The target is the valyl-tRNA synthetase tRNA-binding arm domain-containing protein of Aphanomyces astaci.

Target sequence: MVYVVWMPLRATANTSERLDAELSRLMKRLAKAEKTKASLDAKVADPLYTTRVPVEIQAQDAERIQDAAVEIATLTDSTTTLCTLKVQLTTKST

Starting nanobody, numbered sequentially along the chain: QVQLVESGGGLVQAGGSLRLSCAASGFTFDTTMMYWYRQAPGKEREWVAAIMFTVPLTEYADSVKGRFTISRDNAKNTVYLQMNSLKPEDTAVYYCYVHRGPSYWGQGTQVTVSA

The two are predicted to dock like this:
């Protein structure tokens, strides 16, 4: 069954509302993850960081930066995918 | 090259309004989201609002919801932040931000709200 053929106006509206809700949720999560990464990047960019911060904390910060980077990439990919689907649905309903 | 230039900051009394602009260049507005962040003295930078370019979706931090409105002008490649009912707690440097692989920040614009 081709997606275009069986997506009536009613189903498009319900799907569109669900996509909007999910996109809104992803936008908030992404904003939080980007804030977290920006804070950590600024922390480790301090010229005295390696001198002042214990090695154990440096390792924890590096792991947190990596985790944030993975989360941002994952959320960005999910957002792009849902945004593309949203555009496809609105284009086909017209 | 991505460039973000904020403008519109200033001094305003509590209860007043300001409109910030972020002129963007060097990328397409397909699936890109743009954000407003702010940083008050002695505090961490915090998210304020976000807008998607391809679909008409906006989101806000709880602290500004109902008072601030993010919008865009596609022809001018510009994002706006309309700030109403301003409070002294809104005093901060306001930054626009985009993630396109690298992260890009504007230079910031100072907003000061007097009691």
């Amino acid at each position: 069954m081709v997606y275009v053929v069986w997506m009536p106006l009613r189903a498009t509206a319900n799907t569109s509302e669900r996509l909007d809700a999910e996109l809104s949720r992803l936008m908030k999560r992404l904003a939080k993850a980007e804030k977290t990464k920006a804070s950590l990047d600024a922390k480790v960019a301090d010229p005295l960081y390696t001198t002042r911060v214990p090695v154990e904390i440096q390792a924890q910060d590096a792991e947190r930066i990596q985790d944030a980077a993975v989360e941002i990439a994952t959320l960005t990919d999910s957002t792009t995918t849902l945004c593309t689907l949203k555009v496809q649905l609105t284009t086909k309903s017209t | 090259q991505v460039q973000l230039v904020e403008s519109g900051g200033g001094l305003v009394q509590a209860g007043g309004s300001l409109r910030l602009s972020c002129a963007a260049s060097g990328f397409t507005f397909d699936t890109t989201m743009m954000y407003w962040y702010r940083q008050a003295p002695g505090k961490e930078r915090e998210w304020v609002a976000a807008i998607m370019f391809t679909v008409p979706l906006t989101e806000y931090a709880d602290s500004v919801k109902g008072r601030f409105t993010i919008s865009r002008d596609n022809a001018k490649n510009t994002v706006y932040l309309q700030m109403n009912s301003l409070k002294p707690e809104d005093t901060a440097v306001y930054y626009c931000y985009v993630h396109r692989g690298p992260s890009y920040w504007g230079q910031g614009t100072q907003v000061t709200v007097s009691a």

Every structure and binding outcome here comes from prediction, and nothing has been measured.

Is the E59F variant predicted to hold onto the target as well as the starting design? No, it holds on less well. The binder's E59, in CDR2, forms a hydrogen bond with target S24 and a salt bridge with target K28, and lies against target M27. Phenylalanine can make neither polar bond, which probably explains the loss. The variant cannot be placed reliably on the target, and the starting design remains the running best.

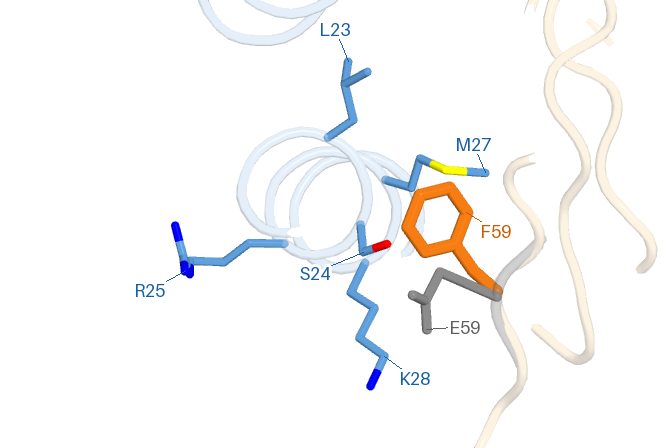
E59F is shown near target S24, M27 and K28, with the old side chain in gray, the new one in orange and the target's residues in blue. In every panel, a dashed line is a polar contact in that particular model; only those that persist from model to model count as bonds in the text.

What is Y35V/M52N likely to do to binding? Likely diminish it. The binder's Y35, in CDR1, covers target A31, and its M52, in CDR2, rests against target L23 and M27. Valine has much less reach than tyrosine, and asparagine brings a polar amide to a greasy patch. Either could be responsible, and the model settles on no clear arrangement for the pair.

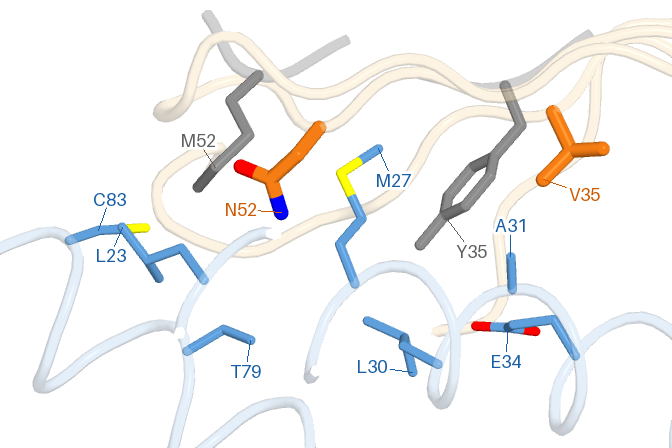
Y35V and M52N are shown with target L23, M27, L30 and A31.

Claim: the L57I variant is a better predicted binder than the running best. Agree or disagree? Disagree; it's about equal. The binder's L57, in CDR2, touches target D20 and L23, and isoleucine keeps these contacts while adding target M27. The two side chains match in size and are both hydrophobic, so the change in branching seems to matter little. The substitution is not kept.

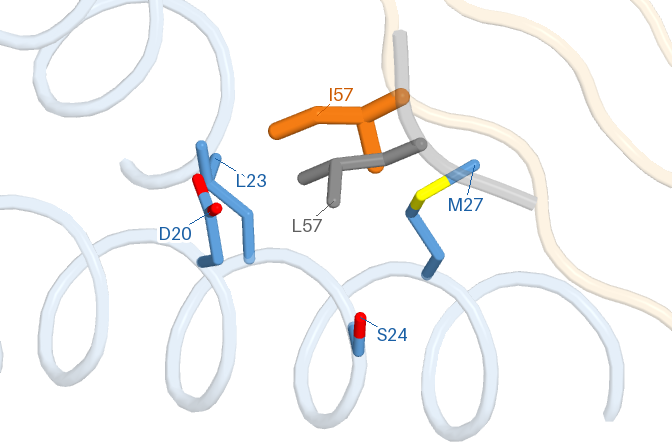
L57I is shown beside target D20, L23, S24 and M27.

In the model, does T31L/M33L/M52R still grip the target as well as before? No, its grip is weaker. In the binder's CDR1, T31 meets target T80, and M33 lies among target M27, L30 and T79. The leucines alter the shape of that surface, while arginine at binder position 52 puts a charge where methionine met target L23 and M27. Burying that charge could be costly, but no dependable pose emerges and the three effects cannot be separated.

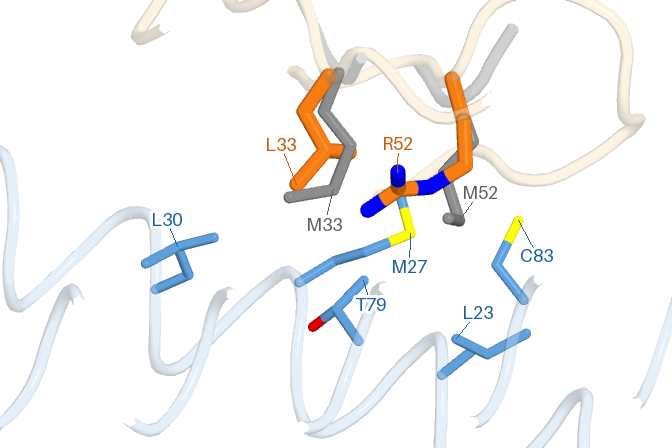
M33L and M52R are shown among target L23, M27, L30 and T79.

What is T31Y/V55I/E59D expected to do to binding? Probably weaken it. Tyrosine adds a large ring where the binder's T31 met target T80, and isoleucine slightly enlarges the binder's V55, a CDR2 residue touching target C83 and K86. Aspartate keeps the charge of the binder's E59 but is a carbon shorter, so it may fall short of target S24 and K28. The variant's position on the target is uncertain, and no single substitution can be blamed.

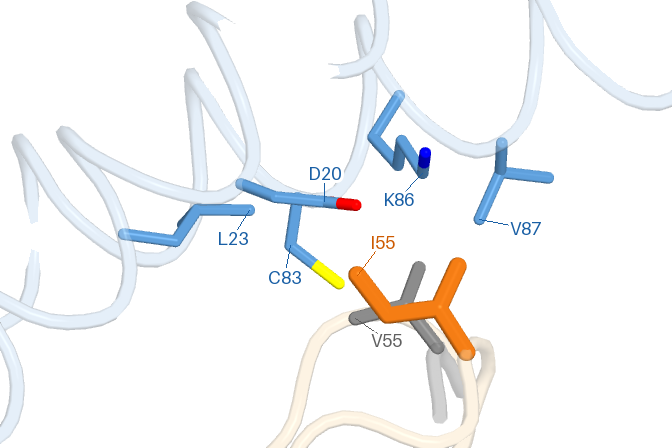
V55I is shown near target C83, K86 and V87.

Claim: L57F/H99R is predicted to bind better than the running best. Agree or disagree? Agree, it binds better. The binder's F57 keeps leucine's contacts with target D20 and L23 and extends along the helix to target S24 and M27. In CDR3, the binder's H99 touched only target I72. Arginine retains that contact and forms a salt bridge with target E34, although it also comes near the like charge of target K37.

Other contacts shift too. The binder's D62 takes over from E59 in the salt bridge with target K28, its M33 leaves target T79, and its M52 leaves target L23. Broader coverage and the new charge pair at target E34 are both plausible sources of the gain. This variant becomes the running best, and both substitutions are carried forward.

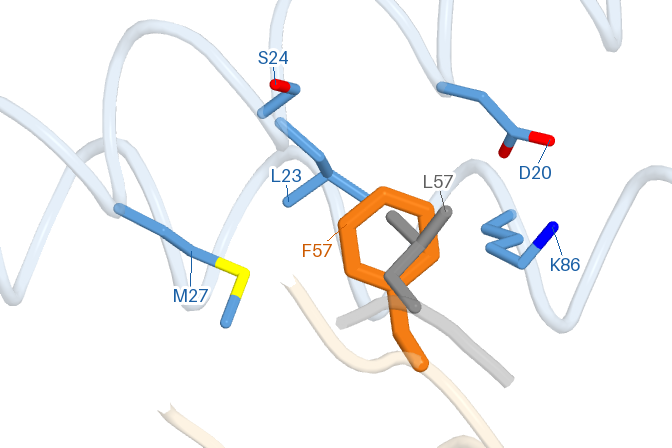
L57F is shown with target D20, L23, S24 and M27.

Is F57P/E59I/Y97T predicted to hold on as well as the running best? No, it holds on far less well. Proline removes the binder's ring from target L23 and M27 and constrains the backbone, while isoleucine cannot make E59's hydrogen bond to target S24. Threonine is probably too short to replace the hydrogen bond between the binder's Y97, in CDR3, and target E34. With all of these disturbed together, the model finds no convincing placement.

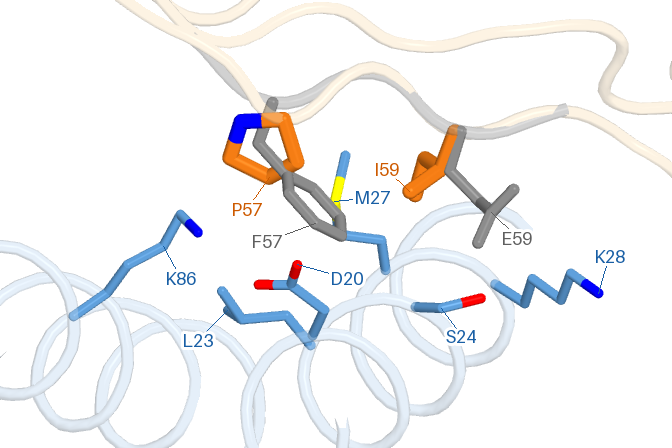
F57P and E59I are shown with target D20, L23, S24, M27 and K28.

What is T54D/Y97Q likely to do to binding? Likely diminish it greatly. The binder's T54, in CDR2, only grazes target C83, and aspartate brings a charge to that uncharged neighbor. Glutamine at binder position 97 can still donate hydrogen bonds, but it lacks the reach and flat ring that tyrosine presents to target E34. Either could account for the drop, and there is no trustworthy pose to tell them apart.

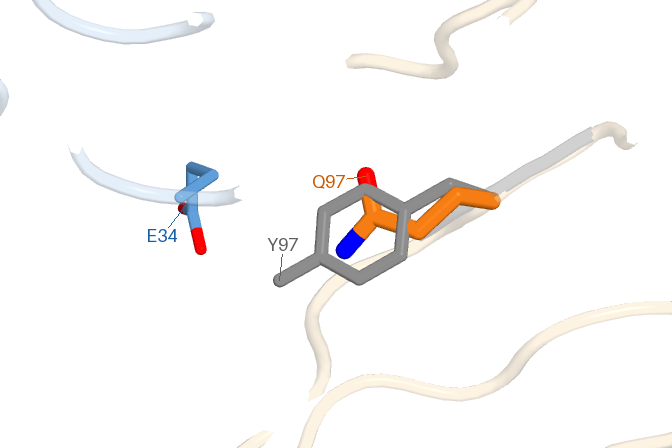
Y97Q is shown next to target E34.

Claim: A50G/F57W/R99F is a better predicted binder than the running best. Agree or disagree? Disagree; it binds much worse. Glycine removes the small CDR2 side chain with which the binder's A50 brushes target M27, and tryptophan may be too bulky where the binder's F57 sat. Phenylalanine at binder position 99 could suit target I72 but cannot form a salt bridge with target E34. These remain possibilities, since the modelled complex is unreliable.

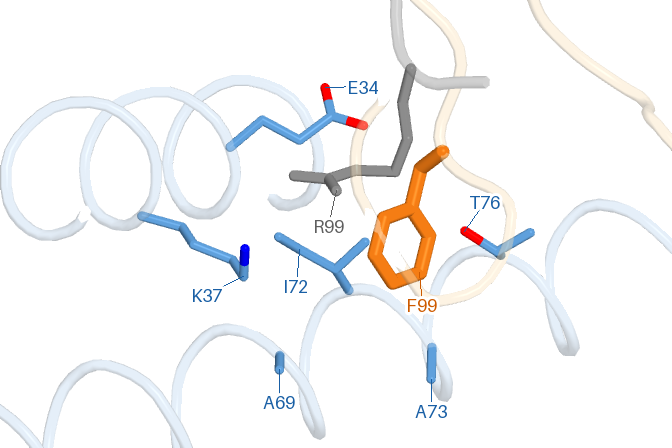
R99F is shown among target E34, K37 and I72.

Is A50M/Y97K/R99N expected to keep as firm a hold as before? No, its hold is far weaker. Methionine needs much more room than the binder's A50 takes up beside target M27. In CDR3, the ring at binder position 97 is lost and the positive charge moves there from position 99. Lysine could in principle pair with target E34, but this combination yields no well-defined complex, so a nearby positive charge does not appear sufficient.

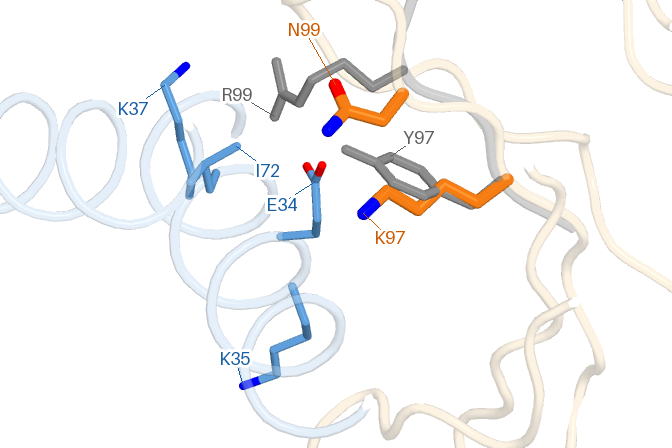
Y97K and R99N are shown with target E34, K35, K37 and I72.

What is M52A/T54N likely to do to binding? Likely reduce it sharply. In the running best, the binder's M52 sits among target M27, T79 and C83, and alanine would leave much of that space empty. Asparagine at binder position 54 changes only a glancing contact with target C83. The lost hydrophobic bulk is the more obvious suspect, though the round does not isolate it and leaves the pose in doubt.

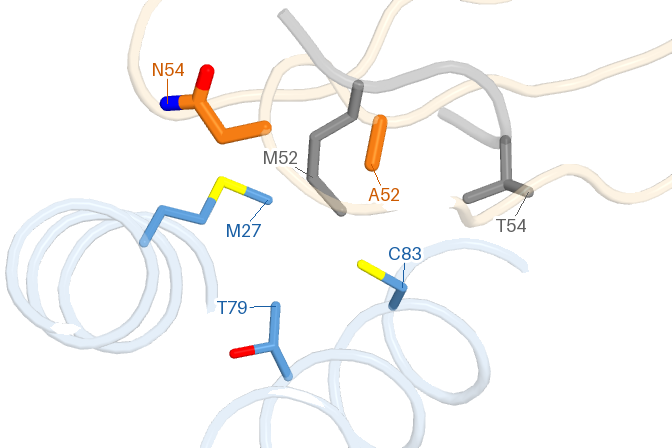
M52A and T54N are shown near target M27, T79 and C83.

Claim: M52Y is predicted to bind better than the running best. Agree or disagree? Disagree; it binds far worse. This time the loss belongs to binder position 52 alone. Methionine can bend to fit among target M27, T79 and C83, whereas tyrosine has a wide, rigid ring with a polar tip. No credible pose is found, and the likely reading is that the space cannot take such a side chain.

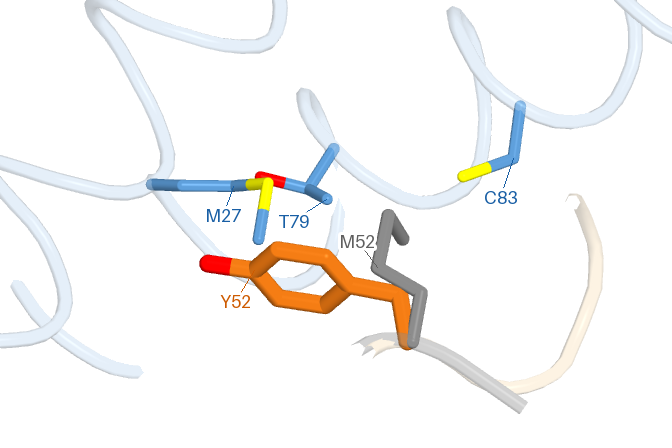
M52Y is shown with target M27, T79 and C83.

Does A50Q/Y97Q/R99Y, as modelled, hold onto the target as well as before? No, it holds on much less well. Glutamine puts a larger, polar group at binder position 50, next to target M27. The other two substitutions replace the binder's Y97 and R99, which supply the hydrogen bond and salt bridge to target E34. A tyrosine at position 99 evidently does not compensate in this combination, and the model cannot place the variant with any certainty.

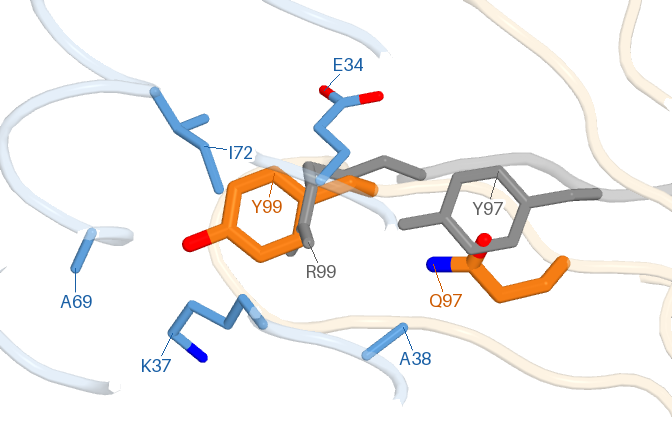
Y97Q and R99Y are shown with target E34, K37 and I72.

What is M33I likely to do to binding? Likely nothing much. The binder's M33 rests against target M27, while isoleucine makes only light contact with target M27 and L30. Elsewhere, the binder's F57 loses touch with target D20, and its R99 is no longer close to the like charge of target K37. These small changes may offset one another, and the running best keeps its methionine.

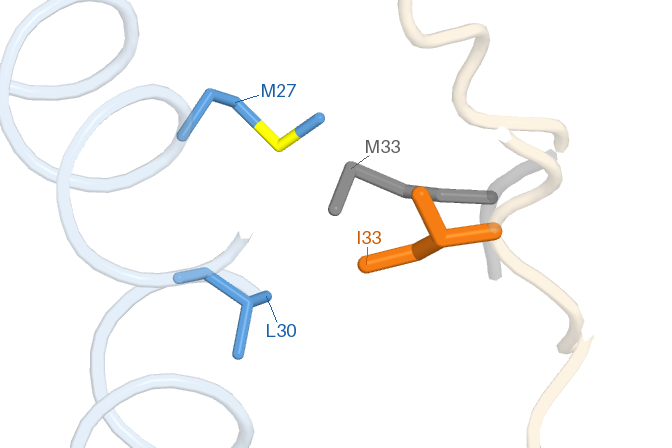
M33I is shown beside target M27 and L30.

Claim: M52I is a better predicted binder than the running best. Agree or disagree? Agree, it binds better. The binder's I52 keeps methionine's contacts with target M27 and C83 and gives up the one with target T79, so added contacts do not explain the gain. Isoleucine is similarly hydrophobic but more compact and less flexible, and it may settle into this space at lower cost. That would fit the poorer results of variants with tiny, polar, charged or aromatic residues here. M52I joins the running best.

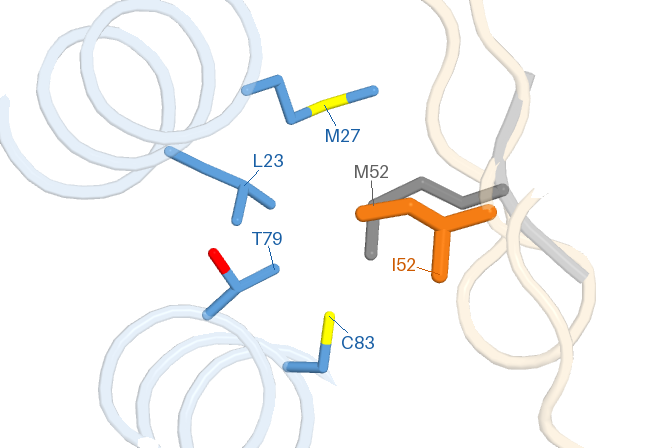
M52I is shown among target L23, M27, T79 and C83.

Is T31E/F53I/V55I predicted to hold on as well as the running best? Yes, and even better. The binder's T31 has no lasting contact at this stage, and glutamate just reaches target T80. Binder position 53, in CDR2, has no consistent contact as either phenylalanine or isoleucine, and the binder's I55 touches target C83 and K86 just as valine did. The contacts offer little explanation, and no one substitution can take the credit. V55I also appeared in a weaker variant, so its companions or background seem to matter. All three are kept.

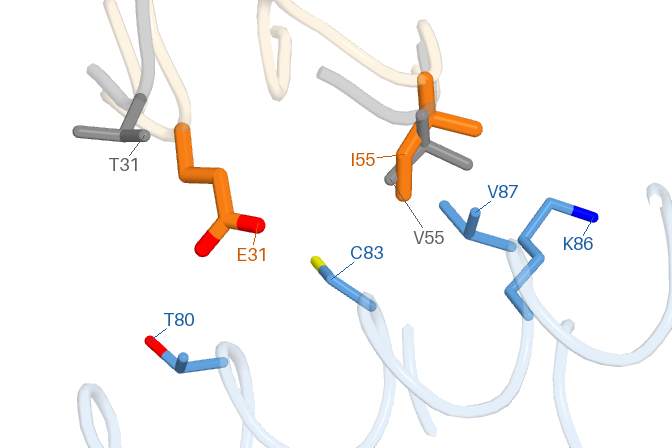
T31E and V55I are shown with target T80, C83, K86 and V87.

Which design comes out best overall? The one carrying T31E/M52I/F53I/V55I/L57F/H99R, which has a confidently modelled interface and is predicted to bind far better than the starting nanobody.

Final sequence: QVQLVESGGGLVQAGGSLRLSCAASGFTFDETMMYWYRQAPGKEREWVAAIIITIPFTEYADSVKGRFTISRDNAKNTVYLQMNSLKPEDTAVYYCYVRRGPSYWGQGTQVTVSA

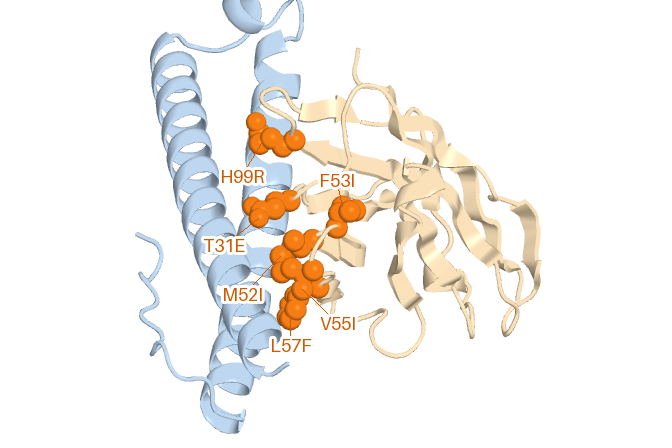
The whole final complex is shown with the target in pale blue, the binder in pale orange and the side chains that differ from the start as orange spheres.

What does this target want from a binder? The predictions favor hydrophobic side chains of the right shape over the helical patch formed by target L23, M27, L30 and C83. On the binder, that means a compact isoleucine at 52, methionine or isoleucine at 33, and valine or isoleucine at 55. Phenylalanine at 57 also suits the patch, though its gain came together with arginine at 99.

Around that patch, the predictions favor matched polar partners: binder E59 for target S24 and K28, and binder Y97 and R99 for target E34. The final model also has binder Y35, Y37 and W47 around target A31, binder E44 paired with target K35, and binder W105 against target A38. The four framework residues among these were never varied.

The clearest things to avoid are tyrosine at binder position 52 and phenylalanine at 59, each predicted to weaken binding on its own. Variants that made position 52 tiny, polar or charged, replaced A50 or T54, or removed Y97 or R99 also fared worse, but always with other substitutions alongside, so those warnings are less certain.